Target, the ribonuclease VapC from an Actinomycetes bacterium: MTFVDTSALYALLDAGDENHERASAWFSGPARADGATLMTHNYVVVETAALVHRRIGAEGVQALLEDLIPVLDVAFVDEPLHRAAASAFLAGARRGLSLVDWASFELMRYRGILLAFAFDRDFERAGFSTVP

Starting binder, a nanobody (VHH): EVQLVESGGGLVQAGGSLRLFCAASGFTFDYPMMAWLRQAPGKRREWVALILRSGYTFYADSVKDRFTISRDNAKNTVSLQMNSLKPEDTAIYFCARIDPGNRELWGQGTQVTVSS

In silico complex, binder last:
């Protein structure tokens, strides 16, 4: 099972993104090799939709929401997970991490997910492995 | 029900080109994602190209800049243009549909053989 971060979803949809080629190669090959489950959560979906809308426009949001997200398992952040993420965010570990990042880390720990499709070094710093 | 039928395979010399076609039939619906994959004898299945309903395309490193995936949503068809073919491209090529929830449906395949 592989967690999918905003940085990866954005890189797939923006051909000008510095990580587009690596994201595309991993998504089209290794991600598919064993029928591996790709998953994310609704805070990533909201964050990605906002970013894609701003930088690509409505066509990119349509591709995201109608074509890309449906092939992922989307977990909805519940109240306990939200509070854990918010508490960690506010606790003042100055790392430049967003609330979405903290929600991602808490979800991954809770579900025993070790691998992230991401281009953000913060996943590795939090003790996860990244792909590509 | 839903069927995927590949065609256009054959024998070609290295450096040559082939175009594969995939026809989809069954219940009428749009697919979020269509793909081509291949399997060489004794090797694991390898995904080579994907295309979203919206026209976004993604390629494996091994075929990038040589292969082009395209789709015609109105005709429920997908094609794969393969240029600069190499002996290592020899495989059975399958057209695939990826459903919501990352489930895969794929056809029976078409043989591509590239002679050196």
């Amino acid at each position: 099972m592989t967690f999918v971060d905003t940085s990866a979803l954005y890189a797939l949809l923006d051909a000008g993104d510095e990580n587009h080629e690596r994201a595309s190669a991993w998504f089209s090959g290794p991600a598919r090799a064993d029928g591996a489950t790709l998953m994310t959560h609704n805070y990533v979906v909201v964050e990605t939709a906002a970013l894609v809308h701003r930088r690509i426009g409505a066509e990119g949001v349509q591709a995201l929401l109608e074509d890309l997200i449906p092939v992922l398992d989307v977990a909805f952040v519940d109240e306990p997970l939200h509070r854990a993420a918010a508490s960690a965010f506010l606790a003042g570990a100055r790392r430049g991490l967003s609330l979405v990042d903290w929600a991602s880390f808490e979800l991954m720990r809770y579900r025993g997910i070790l691998l992230a499709f991401a281009f953000d070094r913060d996943f590795e710093r939090a003790g996860f492995s990244t792909v590509p | 029900e839903v069927q995927l039928v590949e065609s256009g395979g054959g024998l070609v010399q290295a450096g040559g080109s082939l175009r594969l076609f995939c026809a989809a039939s069954g219940f009428t619906f749009d697919y979020p994602m269509m793909a081509w994959l291949r399997q060489a004898p004794g090797k694991r299945r390898e995904w080579v190209a994907l295309i979203l309903r919206s026209g976004y395309t993604f390629y494996a490193d091994s075929v990038k800049d040589r292969f082009t995936i395209s789709r015609d949503n109105a005709k429920n068809t997908v094609s794969l243009q393969m240029n600069s073919l190499k002996p290592e491209d020899t495989a059975i090529y399958f057209c695939a549909r990826i459903d919501p929830g990352n489930r895969e449906l794929w056809g029976q395949g078409t043989q591509v053989t590239v002679s050196s």

The site is mostly helical. Hydrophobic target residues, including Leu12, Leu13, Phe27, Leu68 and Val71, lie among the small Ser24 and Ser28, the acidic Glu21, Glu66 and Asp67, and the basic Arg32. Gly35 and Ala36 add a stretch of loop.

Numbering is sequential along each chain, with no antibody scheme, and all mutations are in the binder. Every structure and outcome here is a computed prediction, plausible but untested by experiment.

## Round 1

How does the starting design fare with Y59I + G101Y, in CDR2 and CDR3?

Result: It underperforms badly in silico, and no reliable binding mode emerges. Originally, binder Tyr59 hydrogen-bonds through its backbone to target Ser28, while Gly101 only grazes target Val71. A tyrosine may be hard to fit in place of that glycine, but either mutation could be responsible.

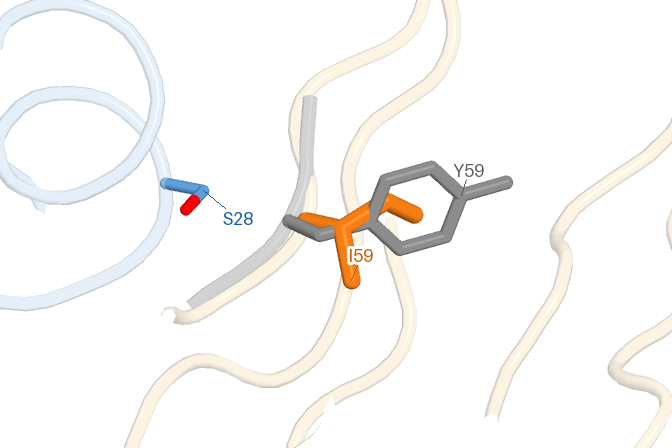
Y59I near target Ser28, overlaid on the earlier pose, with old side chains gray, new ones orange and target residues blue in all close-ups. Here and below, any dashes link polar atoms that lie close in one sampled model; a bond that most other predictions lack is treated as absent in the text.

## Round 2

What happens with P32L in CDR1 and two basic CDR2 residues, as P32L + Y56R + Y59K?

Result: The variant falls far below the starting design in silico. Binder Leu32 loses the proline's contact with target Asp67. Arg56 trades the tyrosine's packing against target Leu13 and Ala63 for a hydrogen bond to the Leu13 backbone, while Lys59 keeps the backbone bond to Ser28. Binder Arg53 also loses its links to target Glu66 and Asp67. These losses may explain the drop, though no single mutation can be blamed.

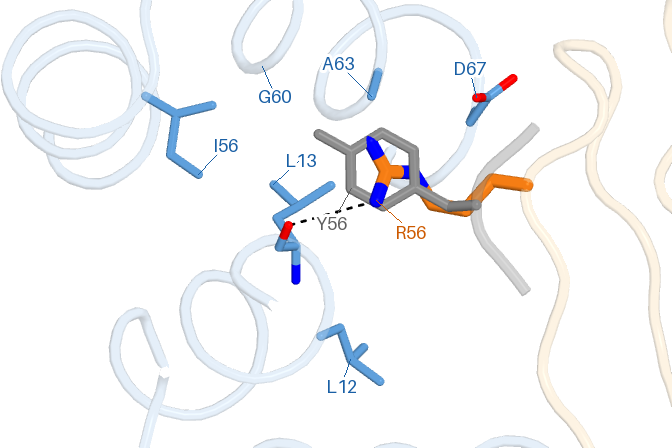
Y56R with target Leu13, Ala63 and Asp67.

## Round 3

What comes of P100V + G101L, which place aliphatic side chains in CDR3?

Result: This pair underperforms the starting design in silico. Binder Val100 rests against target Pro70 as the proline did, and Leu101 finds no lasting partner. The contacts explain little, though replacing proline and glycine may disturb the loop's shape.

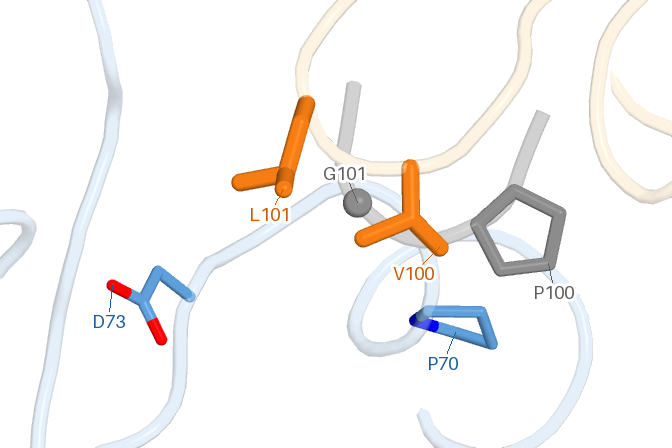
P100V + G101L with target Pro70 and Asp73.

## Round 4

What does Y56G, removing a CDR2 side chain, do on its own?

Result: In silico it underperforms by a wide margin, and the model cannot place the binder with confidence. Binder Tyr56 had covered target Leu13 and Ala63. Glycine offers no such surface and makes the backbone more flexible, so this position probably needs a side chain.

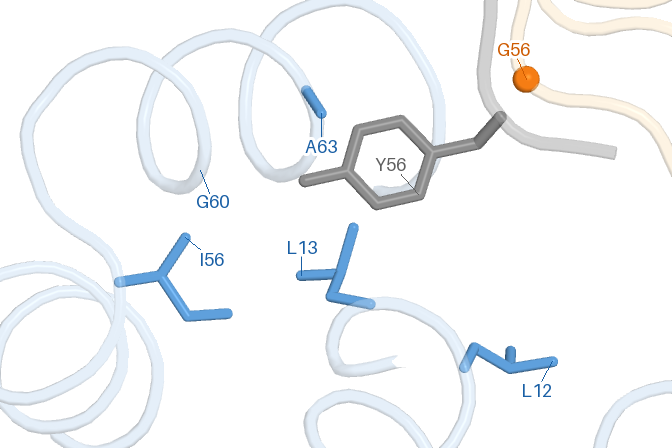
Y56G with target Leu12, Leu13 and Ala63.

## Round 5

How does S54A + F58V + I98P, spanning CDR2 and CDR3, compare?

Result: It heavily underperforms the starting design in silico, with no dependable pose. Alanine lacks the hydroxyl that binder Ser54 offered target Asp67. Valine is much smaller than Phe58, which lay against target Leu12, Ser24 and Phe27. Ile98 only brushed target Arg32 and Val71, but proline could distort CDR3. Any of these may contribute.

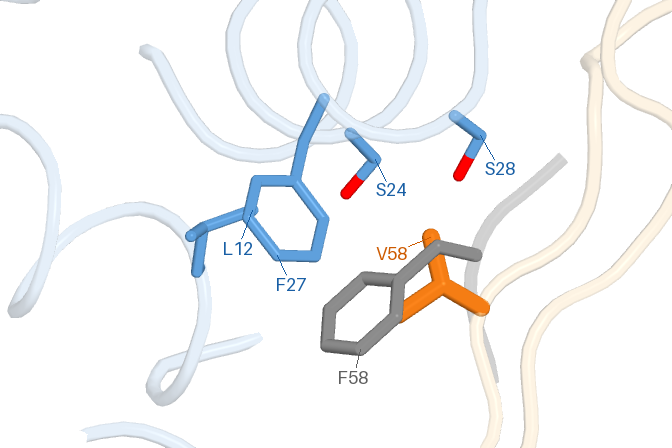
F58V with target Leu12, Ser24, Phe27 and Ser28.

## Round 6

What follows when D99I + N102I make CDR3 less polar?

Result: The variant underperforms severely in silico, and its placement is uncertain. Binder Asp99 had no stable partner on the target, but Asn102 hydrogen-bonded to target Arg32 and the Ala36 backbone. Isoleucine's side chain can form neither bond, a plausible cost that is not separated from the effect of D99I. The starting design remains the best so far.

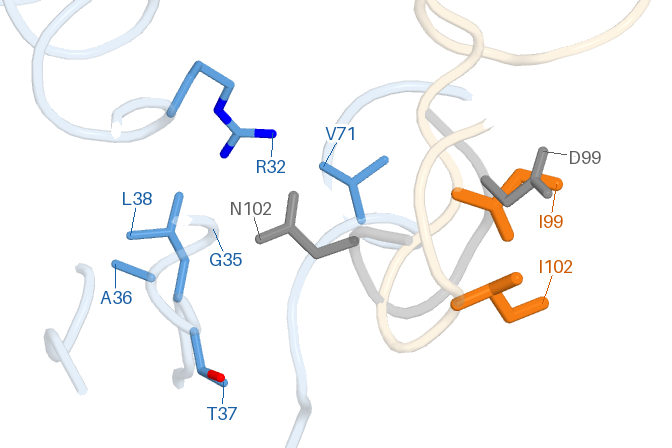
D99I + N102I, overlaid on the earlier pose, with target Arg32, Gly35 and Ala36.

## Round 7

What is the effect of S54Q, a longer polar side chain in CDR2?

Result: S54Q outperforms the starting design in silico and is carried forward. Binder Gln54 gives up the serine's side-chain bond to target Asp67, keeps the backbone bond and the Ala63 contact, and extends to target Gln62. Salt bridges also appear from binder Arg53 to target Glu66 and from binder Glu104 to target Arg32. The added reach and these pairings probably account for the gain.

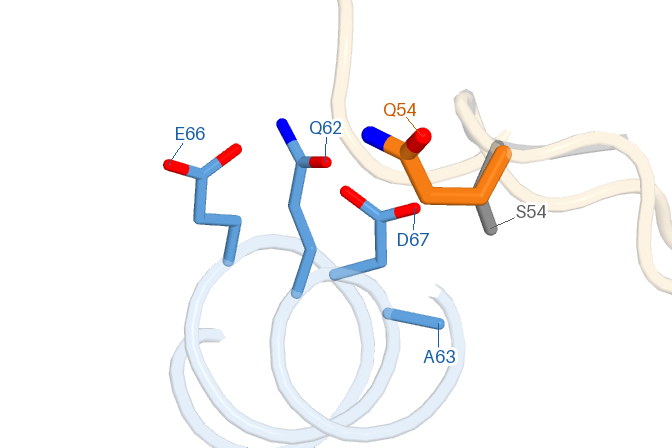
S54Q with target Gln62, Ala63, Glu66 and Asp67.

## Round 8

With Gln54 in place, how does L52F + Y56L + Y59R in CDR2 fare?

Result: The trio outperforms the best design so far in silico, and all three are kept. The binder settles differently. Its Leu52 had touched target Asp67 and Leu68, and the broader Phe52 also reaches Phe27 and Val71, nonpolar partners suited to an aromatic ring.

Binder Leu56 retains target Leu13, leaves Ala63, and gains both packing and a backbone hydrogen bond with Asp67. Arg59 loses the tyrosine's backbone bonds to target Ser24 and Ser28. Fuller hydrophobic packing may outweigh that loss, but the credit belongs to the combination.

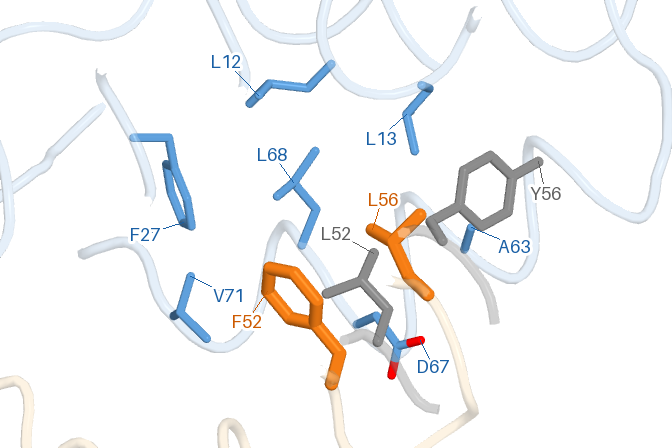
L52F + Y56L with target Leu13, Phe27, Asp67, Leu68 and Val71.

## Round 9

What about F29S + E104T, which remove a CDR1 ring and a CDR3 charge?

Result: In silico this pair outperforms the best design so far, which it replaces. Neither residue at binder position 29 engages the target, and Thr104 drops the glutamate's salt bridge with target Arg32. Meanwhile, binder Asn102 picks up hydrogen bonds to Arg32 and the target's Ala31 backbone. The benefit may be indirect, through a better-seated CDR3.

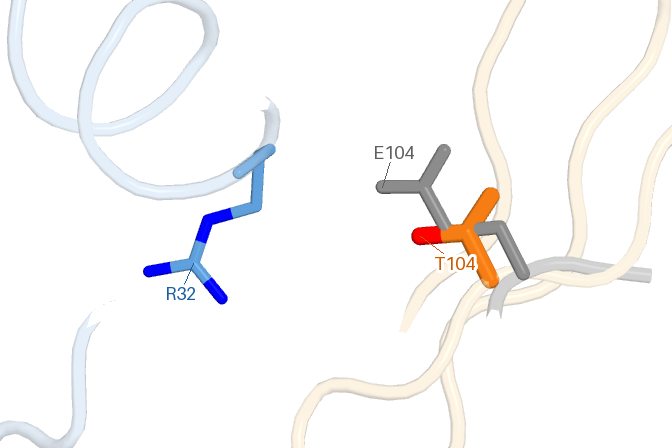
E104T with target Arg32.

## Round 10

How does the design respond to L56I + N102F, in CDR2 and CDR3?

Result: It underperforms sharply in silico, and the binder moves. Its Ile56 touches target Glu59 in place of Leu13 and Asp67. Phe102 nestles against target Phe27, Arg32, Leu38 and Val71, with a backbone bond to Val71, but gives up the asparagine's bonds to Ala31, Arg32 and Ala36. Binder Leu50 also leaves target Phe27 and Ser28. The new packing apparently cannot repay these losses.

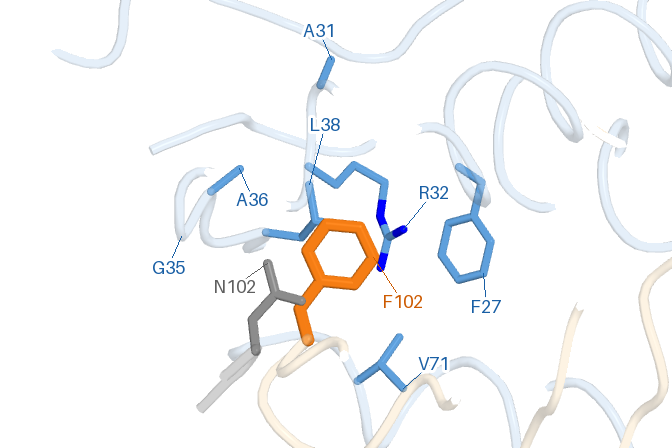
N102F with target Phe27, Arg32, Ala36, Leu38 and Val71.

## Round 11

What does L50E + F52L, an acid and a reversion in CDR2, produce?

Result: The variant greatly underperforms the best design so far in silico. Binder Glu50 keeps target Ser28 and forms a salt bridge with Arg32, but loses the leucine's contact with Phe27. Leu52 no longer reaches Phe27 or Val71. Covering that hydrophobic patch seems to matter more than adding a charge pair.

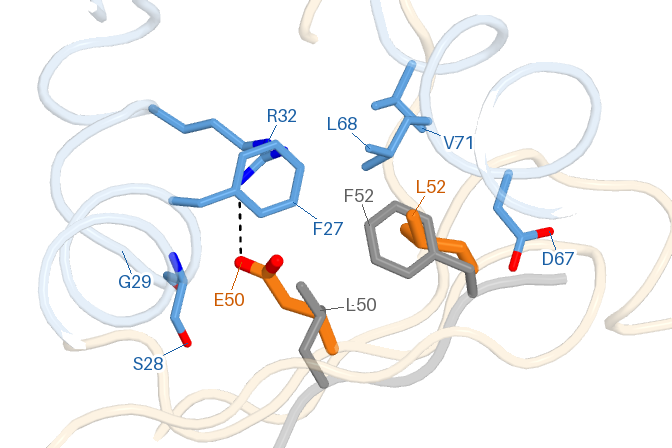
L50E + F52L with target Phe27, Ser28, Arg32 and Val71.

## Round 12

How does the larger ring of F52W perform alone?

Result: Tryptophan underperforms phenylalanine in silico, and the gap is large. Binder Trp52 keeps target Asp67 and Leu68 but exchanges Phe27 and Val71 for Leu12, Leu13 and Ala63. As the binder is displaced, its Met33 loses target Val71 and its Leu50 loses Phe27. The ring is probably too bulky for the earlier fit.

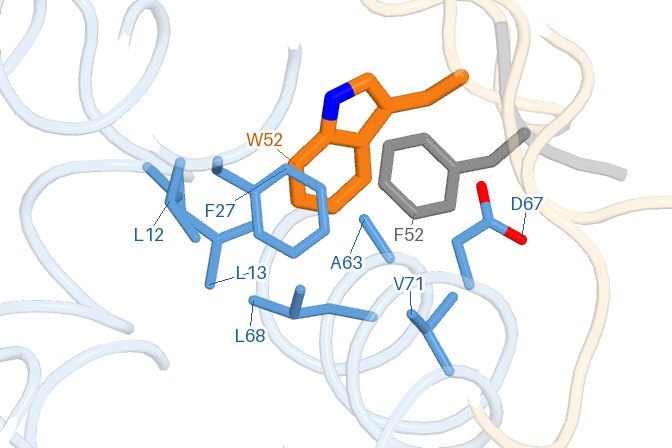
F52W with target Leu12, Leu13, Phe27, Leu68 and Val71.

## Round 13

What happens when F52L + Q54G + L56Y restore two original CDR2 residues with a glycine between them?

Result: In silico, the combination lands far behind the best design so far. In the altered pose, binder Leu52 touches only target Asp67, and Gly54 keeps just its backbone bond to that residue. Tyr56 returns to target Leu13 and Ala63, and both it and Gly55 lack their backbone bonds to Asp67. Binder Arg53 regains links to target Glu66 and Asp67, apparently too little to compensate.

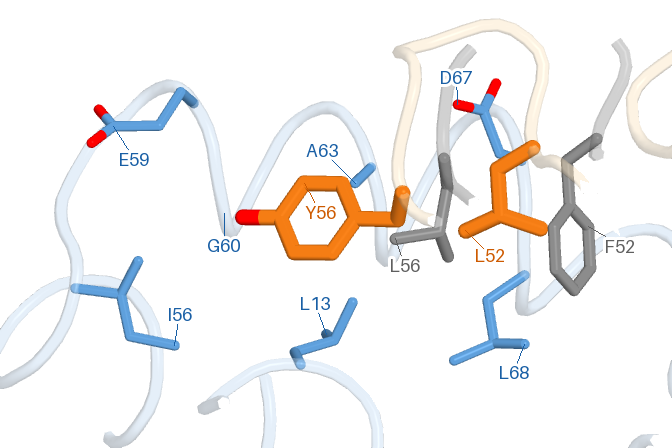
F52L + L56Y with target Leu13, Ala63, Asp67 and Leu68.

## Round 14

How does L50Y + F52R + I98M, across CDR2 and CDR3, turn out?

Result: It underperforms drastically in silico, leaving no trustworthy pose. Binder Leu50 and Phe52 had both covered target Phe27. Tyrosine may crowd that spot, and arginine brings charge to a largely nonpolar patch, despite the nearby Asp67. Ile98 only skimmed target Arg32, and the role of its replacement is unclear.

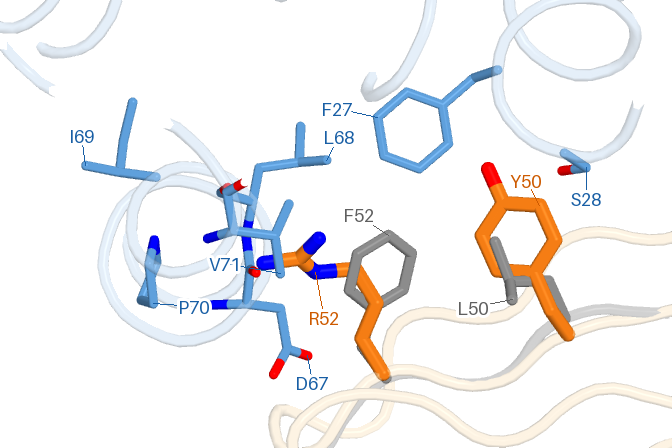
L50Y + F52R, overlaid on the earlier pose, with target Phe27, Asp67, Leu68 and Val71.

## Round 15

What does L56R do as a single CDR2 mutation?

Result: It performs about level with the best design so far in silico and is not adopted. Binder Arg56 exchanges the leucine's packing and its backbone bond to target Asp67 for a hydrogen bond to the Leu13 backbone. The binder repositions, with Phe52 gaining target Leu13 and Leu50 losing Phe27. These trades seem to balance, which suggests that arginine here does not by itself explain round 2.

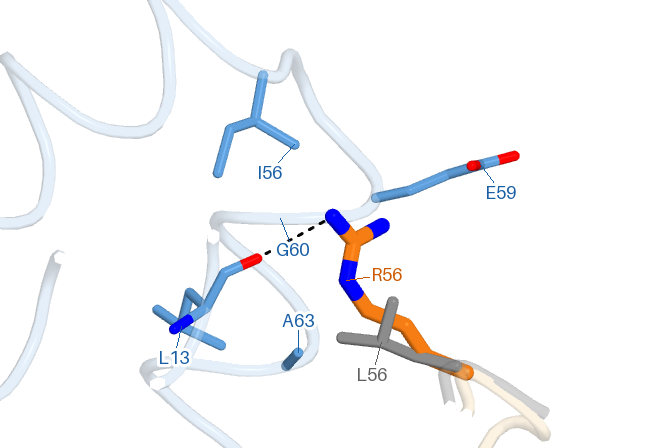
L56R with target Leu13, Glu59 and Ala63, the old binder overlaid on the new pose.

## What the target wants

The best design overall comes from round 9 and carries F29S + L52F + S54Q + Y56L + Y59R + E104T. It far outperforms the starting design in silico, with a confidently modelled interface.

Final sequence: EVQLVESGGGLVQAGGSLRLFCAASGFTSDYPMMAWLRQAPGKRREWVALIFRQGLTFRADSVKDRFTISRDNAKNTVSLQMNSLKPEDTAIYFCARIDPGNRTLWGQGTQVTVSS

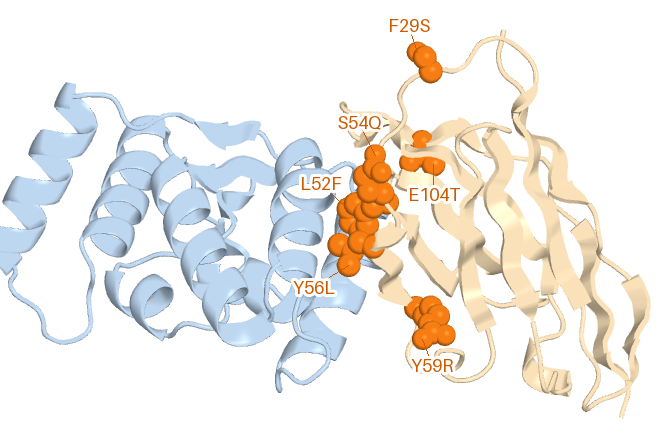
The final complex, with the target pale blue, the binder pale orange and side chains that differ from the start as orange spheres.

The predictions favor hydrophobic cover over target Phe27, Leu68 and Val71, supplied by binder Met33, Leu50 and Phe52. Binder Phe58 extends it toward target Leu12, and framework Trp47 lies over target Ala25, Ser28 and Gly29. Phenylalanine fits position 52 best among the residues tried.

Around target Asp67, they favor backbone hydrogen bonds from binder positions 54 to 56, with glutamine at 54. Position 56 appears to need a side chain that reaches target Leu13, and leucine and arginine serve about equally. At the edges, the favored design keeps polar Asn102 against target Ala31, Arg32 and Ala36, and pairs binder Lys64 with target Glu21.

The clearest things to avoid are tryptophan at binder position 52 and glycine at 56. Charge at 50 or 52, a smaller residue at 58, a hydrophobic residue at 102 and replacing Gly101 are also disfavored, though only in combination with other mutations.